# Tuning a minibinder against integration host factor subunit beta

The target is integration host factor subunit beta from Alphaproteobacteria.

Target sequence: MIKSELVLRIAERNPHLYQRDVEILVNAILDTIADALARGDRVELRGFGAFSVKRREARRGRNPRTGEAVAVSEKAIPVFKTGKEMRQRLNAAGIGEGQAEEA

Starting binder: SRPAEEVARLARMYIRGEIEGLTFDEFLEELAKISAPYAFLAGVIAADAREMFILEKGPDEDFERALRFVRRKRAENERKLQEALAQ

Backbone model:
Amino acid sequence: MIKSELVLRIAERNPHLYQRDVEILVNAILDTIADALARGDRVELRGFGAFSVKRREARRGRNPRTGEAVAVSEKAIPVFKTGKEMRQRLNAAGIGEGQAEEA
Amino acid sequence: SRPAEEVARLARMYIRGEIEGLTFDEFLEELAKISAPYAFLAGVIAADAREMFILEKGPDEDFERALRFVRRKRAENERKLQEALAQ
């Protein structure tokens, strides 16, 4: 799903909001998070969770066919982890216990 | 609009870590003083950011529960707004 599709989906589900305003919020939040992750920084939403980057270390290897040295670059893998405080709030509010609720 | 721009400005500050001392829920409550619909929209966008940036992994039940919580709060706030406008 790309950013423009998210904007349209949100605007369609919230017809009382101007689409321009939806764009302002989507851009502000997603771009700010993306910029932080691109720097390798952590985005902490205290009590809710955190976006961060898991990194595969750069290392020196060799091409097994030729024996030439090959640099294996770092890869940045974005991850999200739900915070303990949010989990406690969900349990206290009964959200999630309803996994067994069928109605 | 000015409320959307102000919510966006504050959201950028919070994400950058420039606003200290607030949990995310407390921050959304402060945003709701400016605009309840945009405050909860900010929460939904932040939660949906996982799908935009983060490669799929198996289900994270705590994340899915958090999404349902945020979406339920948005629906509640919309009802309260409609009731207030009807008075």

All structures and binding changes described here are computed predictions, not measurements.

## The binder's third helix

Problem: What does Phe53Ile do in helix 3 of the binder?

Solution: It ranks about level with the start, which remains the working design. Phe53 lies against the target's helical residues Leu30, Ile33 and Ala34. In a shifted pose, isoleucine meets target strand residues Phe51, Pro78 and Val79 instead, so one hydrophobic patch may substitute for another.

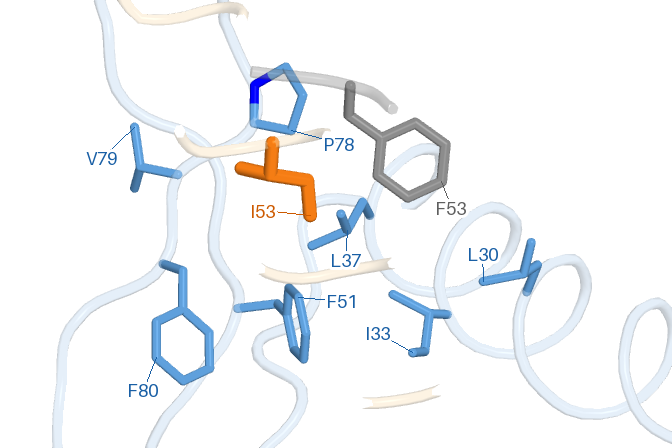
Phe53Ile, with the old side chain in gray, the new one in orange and target residues, including Leu30, Phe51 and Pro78, in blue. The close-ups each come from a single predicted structure, whose polar contacts are dashed; the text counts only contacts that most of the models share.

Problem: How does Asp48Tyr fare on the same helix?

Solution: It ranks better and joins the working design. Aspartate forms a salt bridge with target Arg9, whereas tyrosine rests on target Leu6. Covering a nonpolar side chain may be worth more here than pairing charges, though the pose also shifts, bringing binder Ala46 and Arg50 onto target Phe48.

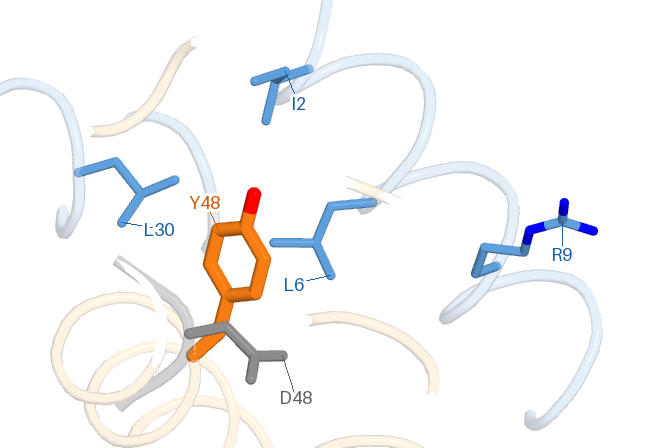
Asp48Tyr beside target Ile2, Leu6, Arg9 and Leu30.

Problem: What happens with Leu41Gly+Phe53His?

Solution: The pair scores far below the working design and is dropped. Leu41 contacts target Ile10, Leu17 and Leu25, while glycine only grazes Leu25. Phe53, by now, sits among target Leu37, Phe51, Pro78, Val79 and Phe80. Histidine keeps only the last two, adding a hydrogen bond to the Phe80 backbone. Lost hydrophobic packing is a likely cause, and glycine may loosen the helix, but neither substitution is tested alone.

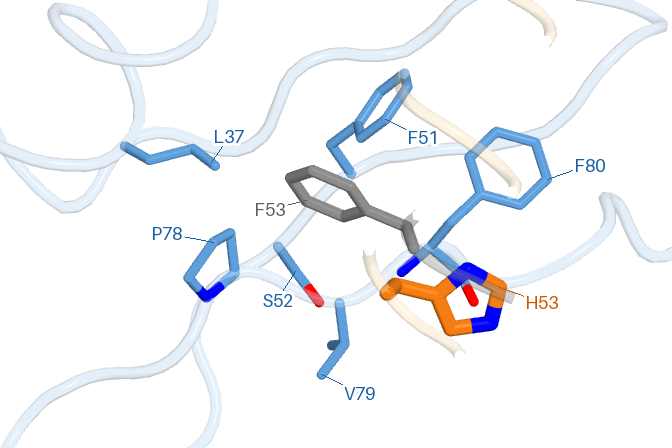
Phe53His near target Leu37, Phe51, Val79 and Phe80.

Problem: Where does Ile45Lys, midway along helix 3, rank?

Solution: It ranks far worse, so isoleucine stays. Ile45 nestles among target Leu25, Val26, Ile29 and Leu30. The lysine variant has no reliably predicted arrangement, so its contacts are unknown, but burying a charge in such a greasy patch would probably be costly.

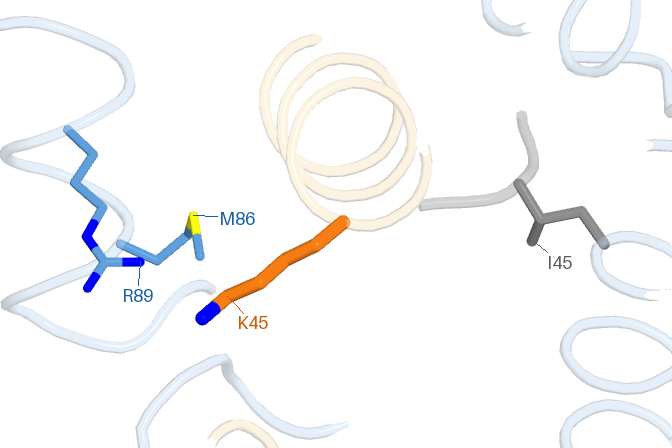
Ile45Lys, with the old binder laid onto the new pose, near target Met86 and Arg89.

## The first two helices and a loop

Problem: What is the effect of Arg12Tyr in helix 1?

Solution: The substitution is predicted to be strongly deleterious and is set aside. Arg12 lies along target Ala28 and Thr32, and with tyrosine the binder cannot be placed with confidence. A rigid ring may fit less easily than a flexible chain, though these contacts hardly explain so large a drop.

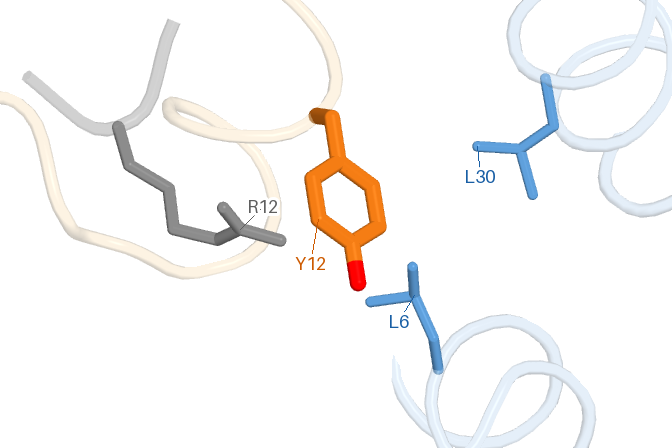
Arg12Tyr, with the old binder overlaid on the new pose and target Leu6 and Leu30 drawn.

Problem: How does Pro59Met, in the loop after helix 3, compare?

Solution: It scores about the same and is not kept. Neither residue holds a consistent contact with the target. The pose moves, trading some contacts elsewhere for others with no evident net effect.

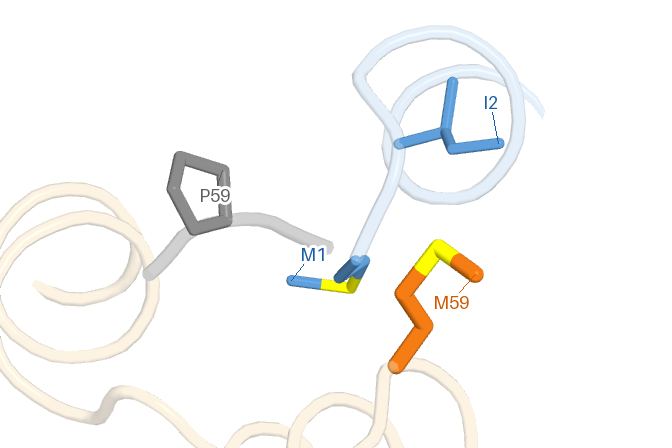
Pro59Met near target Met1 and Ile2, with the old binder superposed on the new pose.

Problem: What does Phe24Trp do in helix 2?

Solution: This step is predicted to be neutral, and Phe24 remains. Despite a shift in pose, both rings press against target Leu45 and Phe48, and both residues form a backbone-to-backbone hydrogen bond with target Arg46. The larger aromatic appears to do the same job.

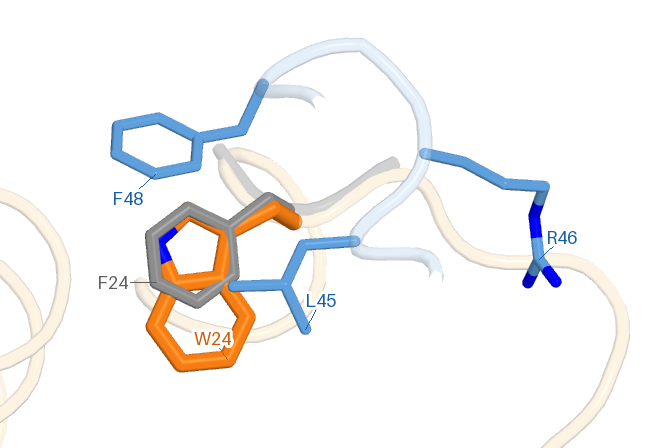
Phe24Trp with target Leu45, Arg46 and Phe48.

## The fourth helix and the loop before it

Problem: What comes of the loop substitution Asp60Val?

Solution: The ranking hardly moves, and the working design is unchanged. Aspartate only brushes target Ile2, and valine finds no lasting partner in the shifted pose, so there seems little to lose.

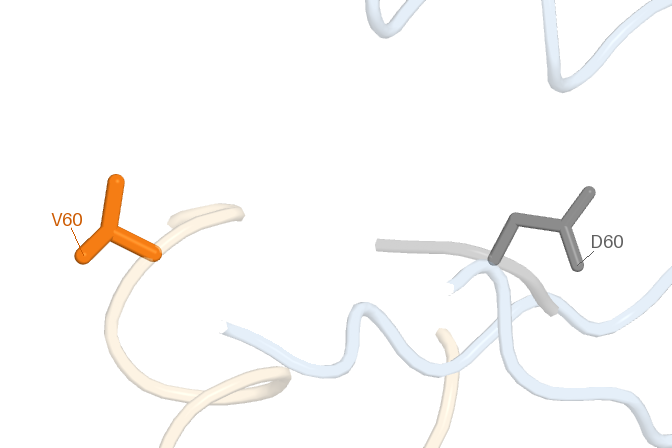
Asp60Val, with the old binder laid onto the new pose and no target residue near enough to draw.

Problem: How does Glu64Gln+Ala75Gln fare in helix 4?

Solution: The variant scores level with the working design and is not adopted. The pose changes, but neither position steadily engages the target before or after, which probably explains why the glutamines are tolerated.

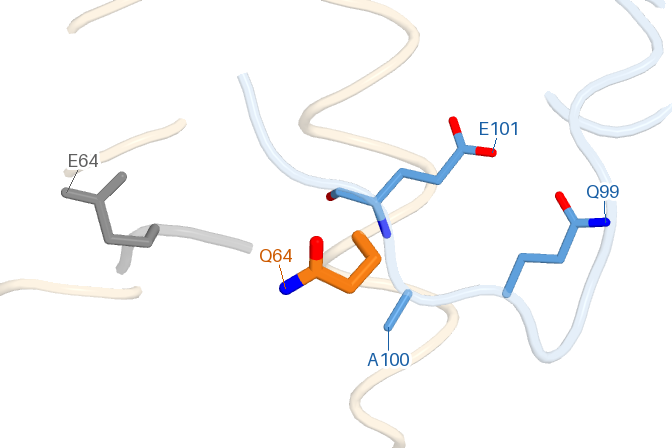
Glu64Gln with target Gln99, Ala100 and Glu101, the old binder overlaid on the new pose.

Problem: And Glu78Tyr, further along that helix?

Solution: It too is predicted to be neutral, so Glu78 stays. Glutamate has no stable target contact at this stage, and tyrosine merely skims target Arg13 as the pose shifts. An aromatic ring seems to add little without a surface to settle on.

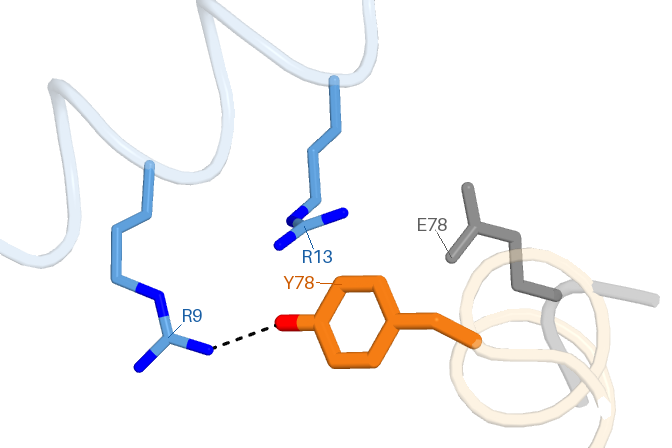
Glu78Tyr near target Arg9 and Arg13, with the old binder superposed on the new pose.

Problem: Back in the loop, where does Glu61Val rank?

Solution: It ranks alongside the working design and is left out. Glutamate's glancing contact with target Ile2 disappears in the altered pose, and valine makes no steady one. Like its neighbor, this position looks peripheral.

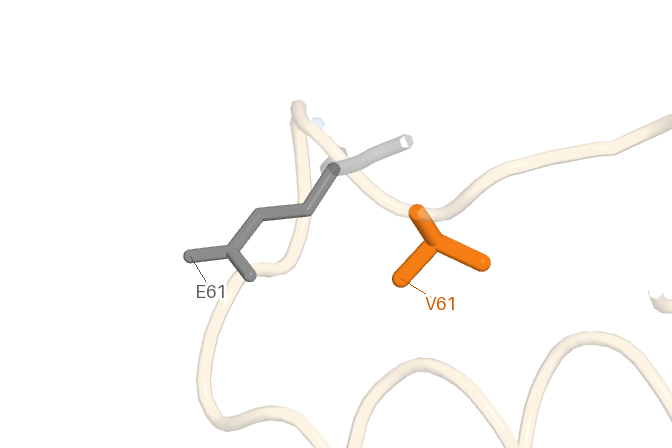
Glu61Val, with the old binder laid onto the new pose and no target residue within drawing range.

## Around the target's strands and the end of helix 3

Problem: What follows from Tyr14Asp+Ala46Val, in binder helices 1 and 3?

Solution: The combination ranks far worse and is discarded. Tyr14 leans on target Leu45 and Ala46 on target Phe48, while the variant yields no trustworthy pose. Aspartate could put a charge against a nonpolar surface, and branched valine could crowd the ring or strain its helix. Either or both may be responsible.

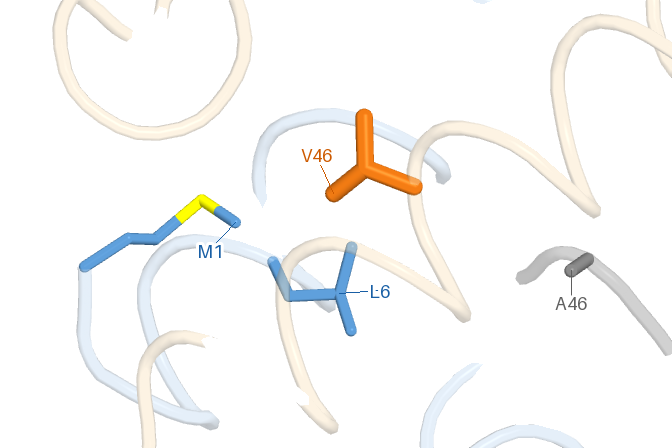
Ala46Val with target Met1 and Leu6, the old binder overlaid on the new pose.

Problem: What does Gly58Met do just past helix 3?

Solution: It scores much like the working design, which keeps its glycine. Neither residue engages the target consistently. A shift in pose brings binder Ala11 against target Ile29, without apparent benefit.

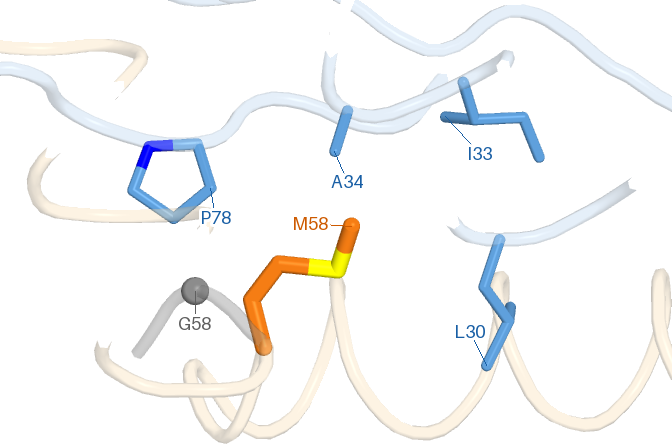
Gly58Met with target Leu30, Ile33, Ala34 and Pro78.

Problem: How does Arg50Ile+Phe53Trp compare in helix 3?

Solution: The pair scores above the working design, and both substitutions are carried forward. Arg50 touches target Phe48 and Phe80, and isoleucine adds target Phe51. Tryptophan keeps the old ring's contacts with target Leu37, Phe51 and Pro78, though not Val79 or Phe80. The pose also shifts, bringing binder Phe69 and Lys73 onto target Phe48. Removing a charge from an aromatic cluster may help, as may the broader ring, but the credit cannot be divided.

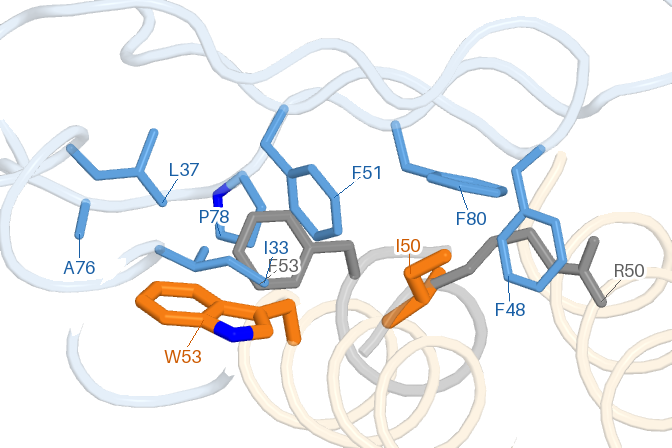
Arg50Ile+Phe53Trp among target Leu37, Phe48, Phe51, Pro78 and Phe80.

Problem: What happens when position 50 changes again, with Ile50Ala?

Solution: This is predicted to be beneficial, and alanine enters the working design. It reaches the same target residues as isoleucine: Phe48, Phe51 and Phe80. Meanwhile, binder Ala49 gains contact with target Phe51, binder Met52 with target Leu30, and binder Glu56 with target Pro78. A small, helix-favoring side chain plausibly lets its neighbors sit more snugly.

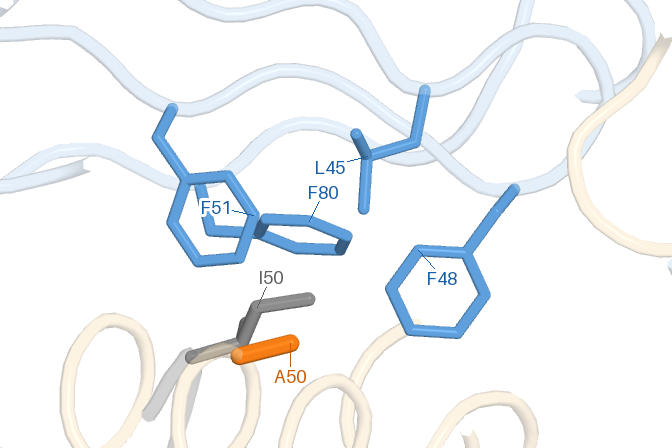
Ile50Ala facing target Leu45, Phe48, Phe51 and Phe80.

## The far end of the fourth helix

Problem: What is the effect of Lys73Leu+Glu78Asp?

Solution: The ranking is essentially unchanged, and neither substitution is kept. Leucine lies against target Phe48, as lysine does. Glu78 now forms a salt bridge with target Arg13, which aspartate preserves. Each replacement seems to supply the same useful chemistry, a hydrocarbon surface at 73 and a negative charge at 78.

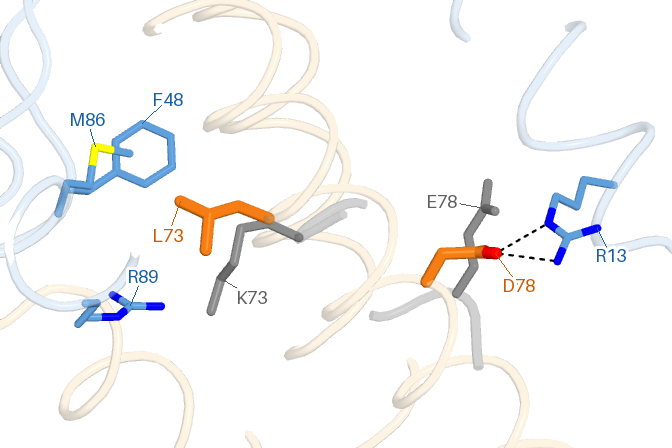
Lys73Leu+Glu78Asp with target Arg13, Phe48, Met86 and Arg89.

## The whole interface

The best design overall carries Asp48Tyr+Arg50Ala+Phe53Trp. It ranks far better than the start, and its interface is predicted with confidence.

Final binder: SRPAEEVARLARMYIRGEIEGLTFDEFLEELAKISAPYAFLAGVIAAYAAEMWILEKGPDEDFERALRFVRRKRAENERKLQEALAQ

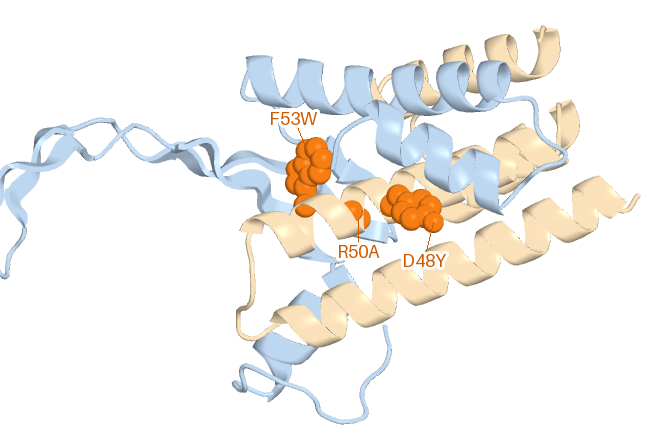
The final complex, with the target in pale blue, the binder in pale orange and side chains that differ from the start as orange spheres.

The predictions favor a largely hydrophobic face on binder helix 3. Aliphatic Leu41 and Ile45 cover the target helix around Leu25. Tyrosine is preferred to aspartate at binder position 48, where it ends up against target Leu6, Arg9 and Ile10. At binder position 50, small alanine suits target Phe48, Phe51 and Phe80 better than isoleucine does. Position 53 appears to want a sizable hydrophobic residue: isoleucine matches phenylalanine, and the best design has tryptophan, though its separate contribution is untested.

The binder's first two helices extend the modelled interface, with Arg12 against target Ala28 and Thr32, Tyr14 on target Leu45, and the unvaried Ile15 near target Ile29, Ile33 and Val43. Either phenylalanine or tryptophan serves at binder position 24.

The predictions argue against lysine at binder position 45 and tyrosine at 12, and against the pairs Leu41Gly+Phe53His and Tyr14Asp+Ala46Val. The substitutions tried in the binder's 58–61 loop and fourth helix make little difference. What they favor most is close nonpolar packing along helix 3, with each side chain sized to the space the target offers.